Biochemist: The target is an L,D-TPase catalytic domain-containing protein from a marine sediment metagenome, possibly just one domain of it.

Target sequence: MYPVSTSKYGVGNEKNSMKTPLGTHFIAEKIGDGAKIGTIFELCENTGEIAEIYTDAKDIKEDVITTRILWLKGIVPGVNEGEGVDSYNRHIYIHGSPEEGLIGTPASNGCIRMKNKDIIELFDSISEGTLVGIHE

Starting design, a 72-residue minibinder: QIFIFLDLVFKKDGKLYAKFVTLSTSSEDGEYSITYDDFKITFKDGKIIVKNLKTGKEKTFKINSPEVDLSF

Structure prediction before any mutation:
Amino acid sequence: MYPVSTSKYGVGNEKNSMKTPLGTHFIAEKIGDGAKIGTIFELCENTGEIAEIYTDAKDIKEDVITTRILWLKGIVPGVNEGEGVDSYNRHIYIHGSPEEGLIGTPASNGCIRMKNKDIIELFDSISEGTLVGIHE
Amino acid sequence: QIFIFLDLVFKKDGKLYAKFVTLSTSSEDGEYSITYDDFKITFKDGKIIVKNLKTGKEKTFKINSPEVDLSF
């Protein structure tokens, strides 16, 4: 079992709600295979920069995506798939974070944050098409 | 508390296998169930309970179990 952080605004499926969506999804895309731990991604692209990793409870105020991206796509029409509620089009990811000291507490704006070592282990053990259930 | 479950069901040598991964916002366990094919998979109290709905047989595994055979 891996500790994660989800949205500090709670759960919700609506576009622009900044909330973590519920329901059944799958891994649509795996991004960052082979990247060094701490590699910074912007717009799903490897920037070549490496983040400083914070193990204390430090909030650096930037939403920095590191190491690996697992891009979620909802499969439940009107819940997490479709106009206004589409997790894929909302760019909901499972991803690494430089703010490892905050993992386990609500800290994101919708995405699911993992420790960088943990996302590598998860990424290497799953495939695109893996089902993902998100529940309270 | 939010639970995220990843289910890896695959075929190997003509047999069906599963690998279960759990993500959570806290250290406390919750309860969540899904149905895949003829199997009901329940995540409860740090355990994974798989019930074959055709045979009524049930097996229990630990969270983040290695590959497990579903031929029961």
């Amino acid at each position: 079992m891996y500790p994660v952080s989800t949205s500090k605004y709670g759960v919700g499926n609506e576009k622009n709600s900044m909330k973590t969506p519920l329901g059944t999804h799958f891994i649509a895309e795996k991004i960052g295979d082979g990247a060094k731990i701490g590699t910074i991604f912007e717009l799903c692209e490897n920037t070549g920069e490496i983040a400083e990793i914070y193990t204390d409870a430090k909030d650096i105020k930037e939403d920095v995506i590191t190491t690996r991206i697992l891009w979620l796509k909802g499969i439940v029409p009107g819940v997490n798939e479709g106009e206004g509620v589409d997790s894929y089009n909302r760019h909901i990811y499972i991803h690494g974070s430089p703010e490892e000291g905050l993992i386990g507490t609500p800290a994101s704006n919708g995405c699911i944050r993992m420790k960088n070592k943990d996302i590598i282990e998860l990424f290497d053990s799953i495939s695109e098409g893996t089902l993902v259930g998100i529940h309270e | 508390q939010i639970f995220i479950f990843l289910d890896l069901v695959f075929k190997k040598d003509g047999k069906l296998y599963a690998k279960f991964v759990t993500l959570s916002t806290s250290s406390e366990d919750g309860e969540y169930s899904i149905t895949y094919d003829d199997f009901k998979i329940t995540f409860k109290d740090g355990k994974i309970i798989v019930k074959n709905l055709k045979t009524g047989k049930e097996k229990t595994f630990k969270i983040n179990s290695p590959e497990v055979d579903l031929s029961f």

How does the binder sit?

Structural biologist: Its first strand makes backbone hydrogen bonds from Phe3, Phe5 and Asp7 to the target's His135, Gly133 and Leu131. Its second strand pairs through Thr22 and Ser24 with the target's Tyr2 and Val4. Binder side chains Ile4, Leu6, Val21 and Leu23 cover a nonpolar patch that includes target Ile112, Met114 and Leu122. All structures and outcomes here come from computation, not from measurement.

Biochemist: What does Y32Q do?

Structural biologist: Binder Tyr32, on the third strand, rests against target His135. With glutamine, predicted binding is reduced, and the starting design remains the running best. No reliable pose emerges, but the aromatic ring may offer the histidine a surface that a flexible amide cannot.

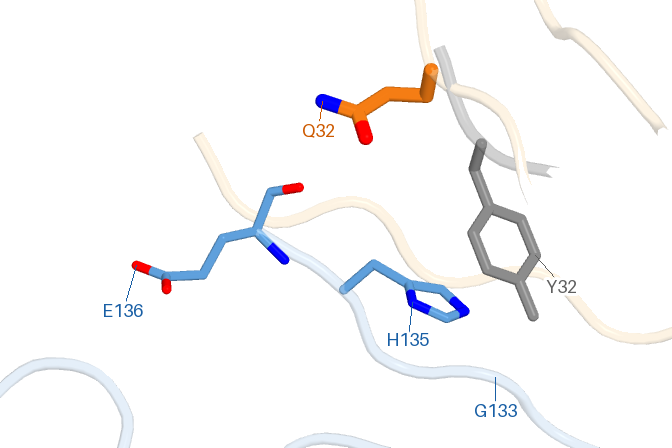
Y32Q near target Gly133, His135 and Glu136, with the old side chain gray, the new one orange and target residues blue. Dashes in these pictures mark polar contacts in a single prediction; some don't hold up in repeat predictions, and the text doesn't count them.

Biochemist: And F5W?

Structural biologist: Binder Phe5 bonds through its backbone to target Gly133 and lays its ring against His135. The variant ranks worse. Its placement is uncertain, so I can only infer that the larger indole fits this site poorly.

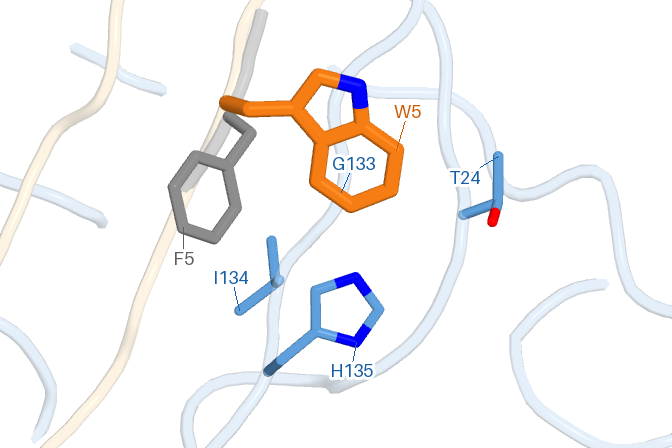
F5W beside target Thr24, Gly133, Ile134 and His135.

Biochemist: What about F3N, on the same strand?

Structural biologist: Binder Phe3 makes a backbone hydrogen bond with target His135. Computed binding goes down, with no dependable pose. Asparagine could make the same bond, but it favors strands less, which may loosen the pairing.

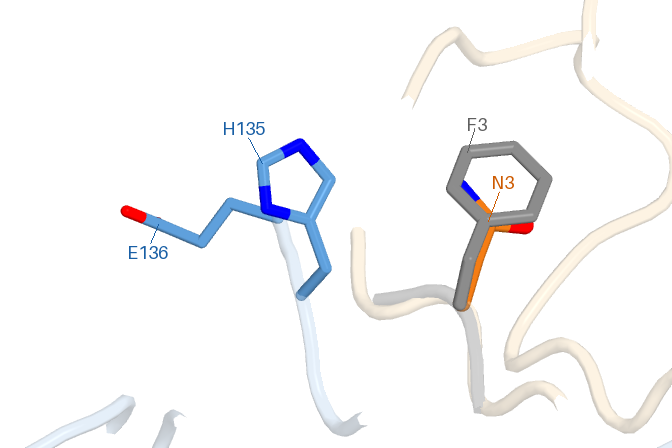
F3N with target His135 and Glu136.

Biochemist: How does L8M fare?

Structural biologist: Binder Leu8 only grazes target Ser125, Ile126 and Thr130. Predicted binding is improved, and L8M becomes the running best. Met8 settles against the target's Ile126, probably because a longer, unbranched side chain reaches nonpolar surface that leucine mostly misses.

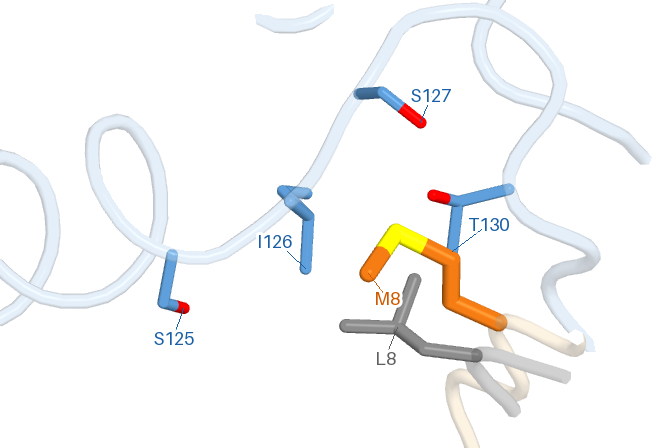
L8M among target Ser125, Ile126, Ser127 and Thr130.

Biochemist: What happens with L6V/L23I?

Structural biologist: Binder Leu6 contacts target Leu122, Thr130 and Val132, while binder Leu23 lies against target Tyr2, Val4, Met114 and Leu122. The pair brings a large predicted loss and cannot be placed reliably. Both new side chains branch next to the backbone, which could disturb packing, but this variant cannot separate their effects.

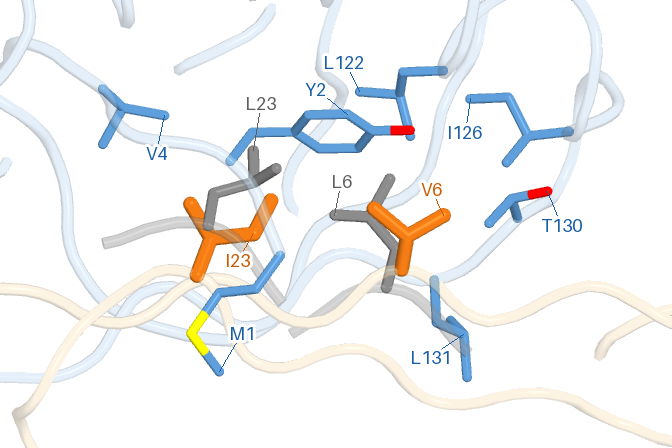
L6V/L23I with target residues including Tyr2, Val4, Leu122 and Thr130.

Biochemist: And L23I/Y32G?

Structural biologist: That changes the same binder Leu23 along with Tyr32, the neighbor of target His135. It ranks far worse, without a trustworthy pose. Glycine removes the ring and may weaken the third strand, though either substitution could be responsible.

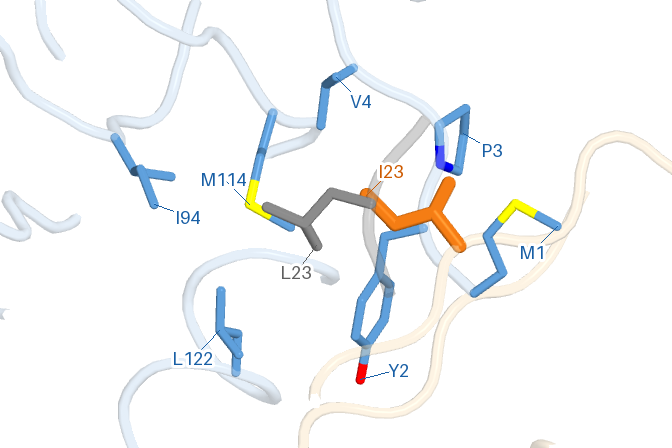
L23I from L23I/Y32G, laid onto the earlier design's pose, near target Tyr2, Val4, Met114 and Leu122.

Biochemist: What does S26W do in the loop?

Structural biologist: Binder Ser26 just brushes target Met1. Computed binding goes down sharply, and the binding mode is unresolved. So faint a contact doesn't explain that; perhaps the loop needs a small residue to keep its shape.

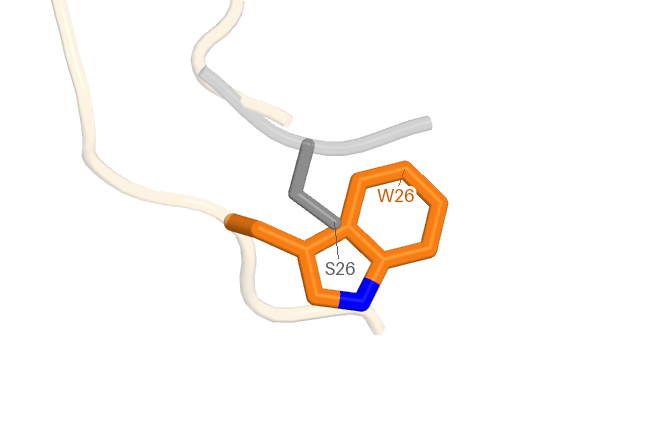
S26W in the binder, with no target residue close enough to draw.

Biochemist: What about L23I alone?

Structural biologist: Binder Leu23 again starts among target Tyr2, Val4, Met114 and Leu122. The predicted effect is strongly negative, with no convincing pose. This substitution could therefore account for both earlier pairs containing it. Since isoleucine matches leucine in size and is also nonpolar, shape is the likely issue.

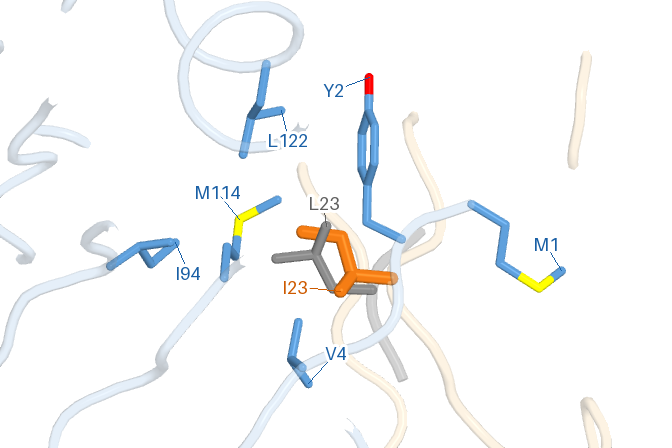
L23I surrounded by target Met1, Tyr2, Val4, Ile94, Met114 and Leu122.

Biochemist: How about Q1E/S26E?

Structural biologist: Binder Gln1 has only glancing contact with target His135 and Glu136, as binder Ser26 does with target Met1. Predicted binding is greatly reduced, so the running best still carries only L8M. There is no firm pose to inspect. Repulsion from target Glu136 is possible, as is a disturbed binder loop, but neither substitution is isolated.

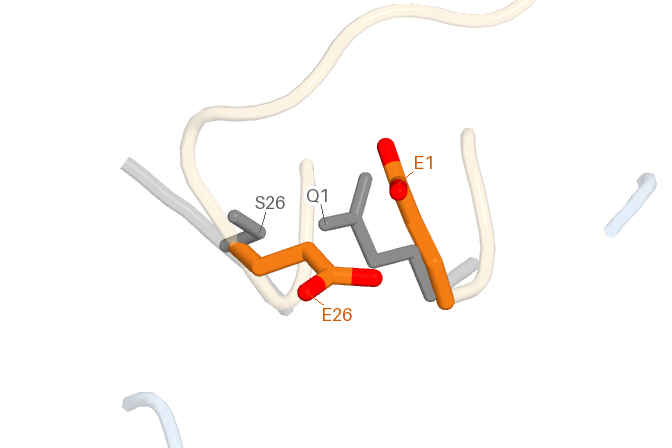
Q1E/S26E in the binder, with no target residue near enough to show.

Biochemist: What comes of D7M?

Structural biologist: Binder Asp7 pairs its backbone with target Leu131. This is a predicted gain, and D7M joins L8M in the running best. Met7 keeps the same hydrogen bond, so the contacts don't explain the difference. Methionine may suit a strand better, and it avoids placing a charge beside that leucine.

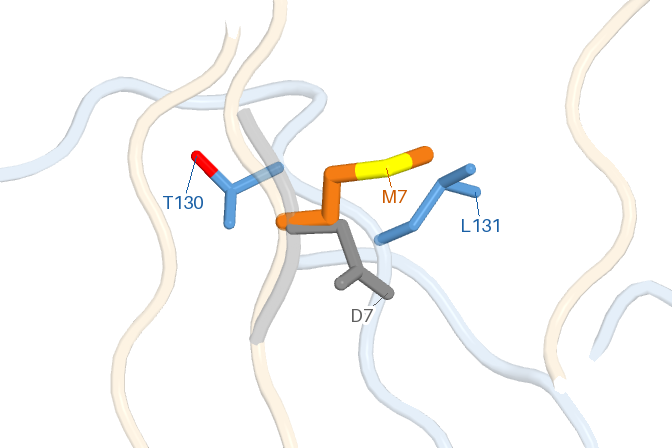
D7M next to target Thr130 and Leu131.

Biochemist: And Y36F?

Structural biologist: Binder Tyr36, on the third strand, leans on target Leu131. Predicted binding is essentially unchanged, and the running best keeps tyrosine. Phenylalanine makes the same contact, suggesting that the hydroxyl adds little.

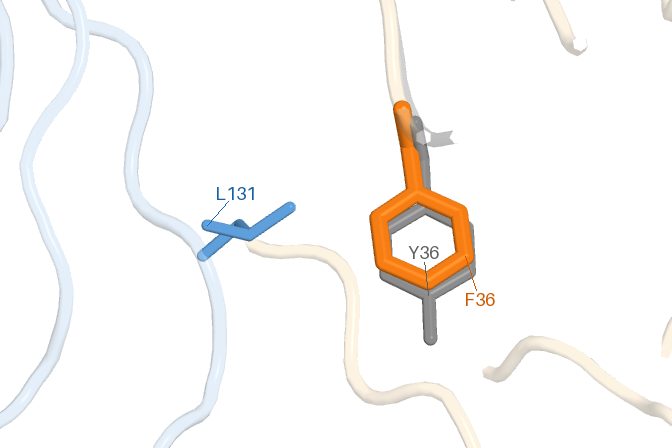
Y36F beside target Leu131.

Biochemist: What does L23W do?

Structural biologist: In the running best, binder Leu23 touches target Tyr2, Val4 and Met114. Computed binding goes down steeply. Trp23 merely skims target Met1 and Tyr2, and the backbone hydrogen bonds from binder Thr22 and Ser24 to target Tyr2 and Val4 disappear. The indole seems too bulky for the site, prying the second strand away.

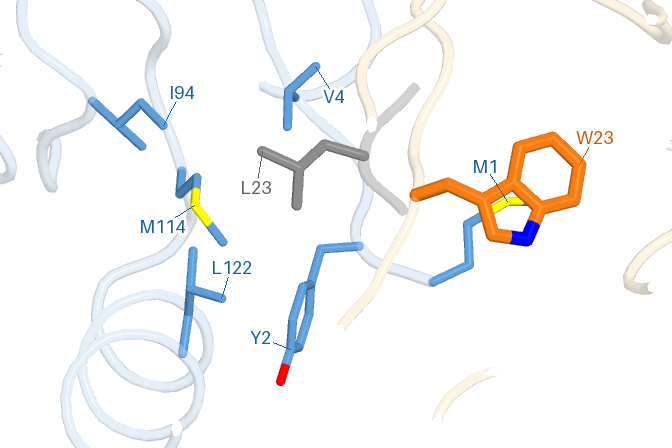
L23W with target Met1, Tyr2, Val4, Ile94, Met114 and Leu122.

Biochemist: What about L6V by itself?

Structural biologist: Binder Leu6 sits against target Leu122, Thr130 and Val132. The variant ranks better, making L6V/D7M/L8M the running best. Val6 retains only the Leu122 contact, while binder Met7 now packs against target Leu131. The binder also gives up contacts from Met8 to target Ser127 and Thr25 to target Val4, plus a hydrogen bond from Lys19 to the backbone of target Ser125. These changes don't readily explain the gain; valine's preference for strands may contribute.

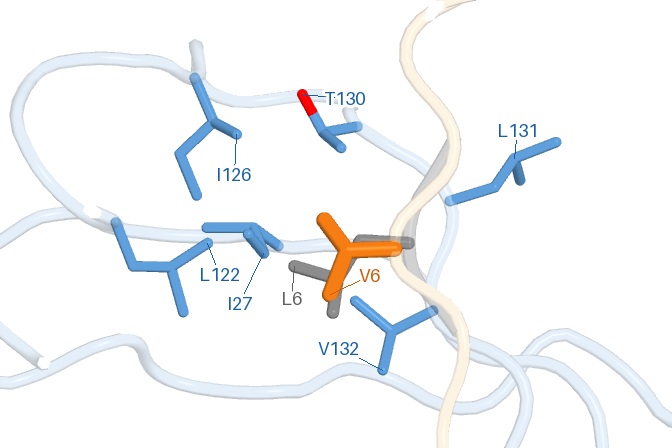
L6V near target Ile27, Leu122, Ile126, Thr130, Leu131 and Val132.

Biochemist: How does I2T/M7I compare?

Structural biologist: Binder Ile2 contacts target Thr6 and Val11, and binder Met7 both bonds to and packs against target Leu131. The predicted effect is negative. Thr2 loses Val11, and Ile7 keeps only the backbone bond. Elsewhere, binder Lys19, Thr25 and Tyr32 gain contacts while Val6 and Thr22 lose some. Reduced nonpolar packing is a plausible cause, though I can't assign it to one substitution.

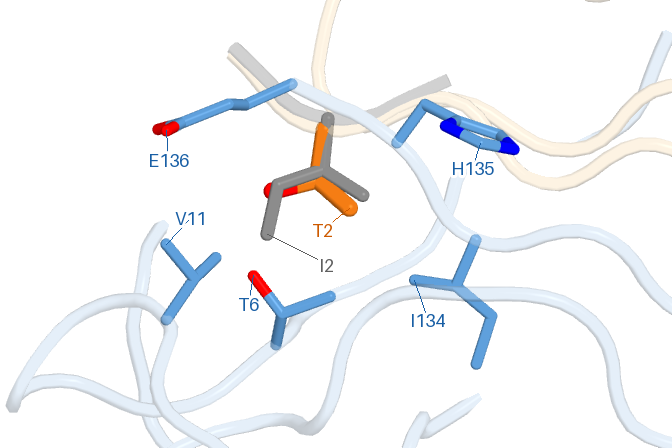
I2T from I2T/M7I, with target Thr6, Val11, Ile134, His135 and Glu136.

Biochemist: And F5Q?

Structural biologist: Binder Phe5 now covers target Gly133 and His135, alongside its backbone bond to Gly133. The result is a large predicted loss. Gln5 keeps the bond but loses the packing, and binder Val6 leaves target Leu122. New contacts from binder Phe3, Met8 and Leu23 apparently don't compensate. Taken with F5W, this suggests the site prefers a nonpolar ring of phenylalanine's size.

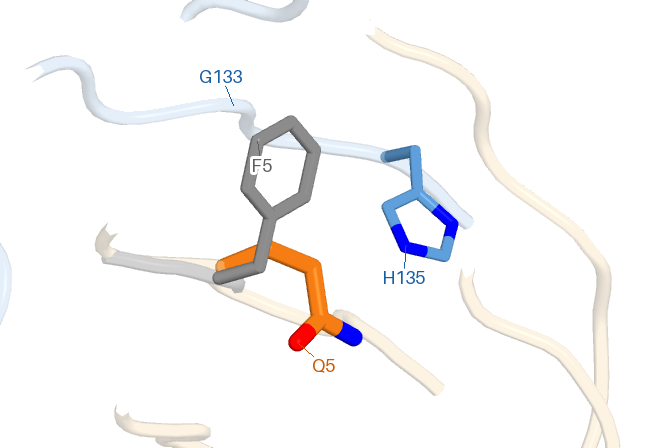
F5Q beside target Gly133 and His135.

Biochemist: What happens with V6L/G30V?

Structural biologist: Binder Val6 touches target Leu122, while binder Gly30 sits in a loop with no consistent target contact. Computed binding goes up, and this becomes the running best. The restored Leu6 contacts target Leu122, Thr130 and Val132, and binder Tyr32 regains its packing against target His135. Val30 makes no lasting contact either.

The variant differs from the earlier D7M/L8M design only by G30V, which points to a benefit from valine there, perhaps through a stiffer loop. Whether restoring Leu6 also helps is unresolved.

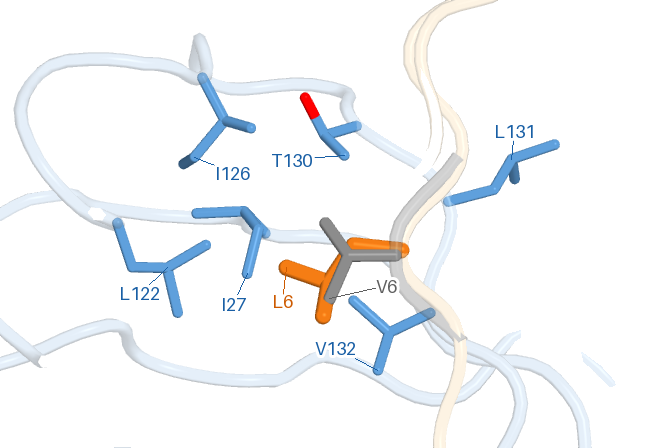
V6L from V6L/G30V, near target residues including Leu122, Thr130 and Val132.

Biochemist: What about M8D/L23F?

Structural biologist: Binder Met8 rests on target Ile126, and binder Leu23 on target Tyr2, Val4 and Met114. This variant ranks far worse. Asp8 hardly reaches target Ser125, Ile126, Ser127 and Thr130. Phe23 keeps leucine's partners and adds target Leu122, while binder Leu6 picks up target Ile126. A charge beside nonpolar surface may be costly, or the ring may strain the fit; the two effects aren't separated.

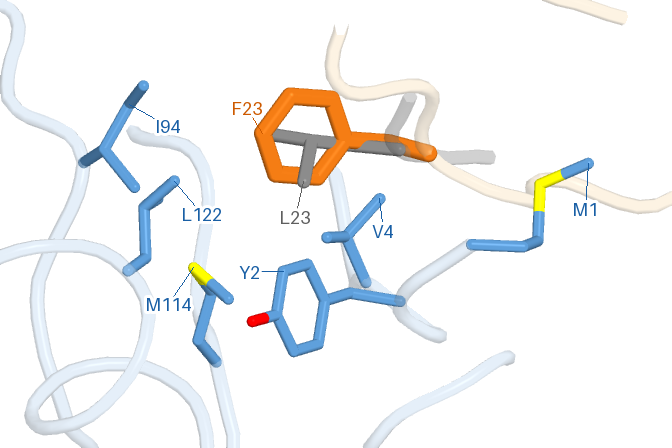
L23F from M8D/L23F, among target Met1, Tyr2, Val4, Ile94, Met114 and Leu122.

Biochemist: Which design is best overall?

Structural biologist: The one carrying D7M/L8M/G30V relative to the start. It ranks far better than the starting design, and its interface is predicted with confidence.

Final sequence: QIFIFLMMVFKKDGKLYAKFVTLSTSSEDVEYSITYDDFKITFKDGKIIVKNLKTGKEKTFKINSPEVDLSF

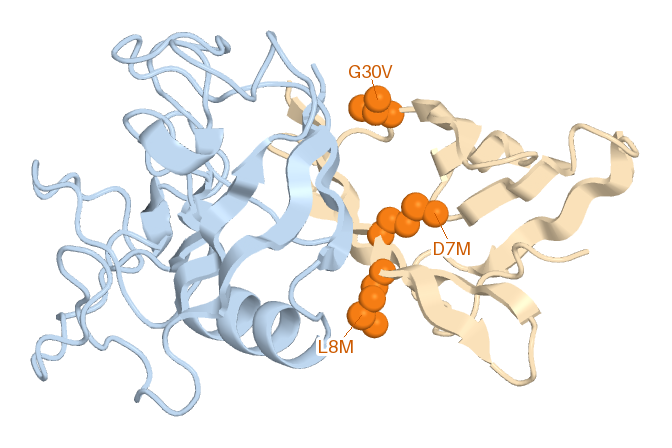
The whole final complex, with the target pale blue, the binder pale orange and the side chains of D7M/L8M/G30V as orange spheres.

Biochemist: So what does this target want from a binder?

Structural biologist: The predictions favor two strands paired with the target's backbone: binder positions 3, 5 and 7 with target His135, Gly133 and Leu131, and binder positions 22 and 24 with target Tyr2 and Val4. Nonpolar side chains at binder positions 2, 4, 6 and 21 fill out the interface, although 4 and 21 are untested.

On the binder, they favor leucine at 23, against target Tyr2, Val4 and Met114, and phenylalanine at 3 and 5 with tyrosine at 32, around target His135. Methionine suits positions 7 and 8, beside target Leu131 and Ile126. Binder position 6 accepts leucine or valine, 36 accepts tyrosine or phenylalanine, and valine at 30 appears to help indirectly.

They disfavor isoleucine or tryptophan at binder position 23, tryptophan at 5 or 26, and polar amides in place of the rings at 3, 5 and 32. Acidic residues at 1, 8 and 26 also call for caution, though that evidence comes only from paired substitutions.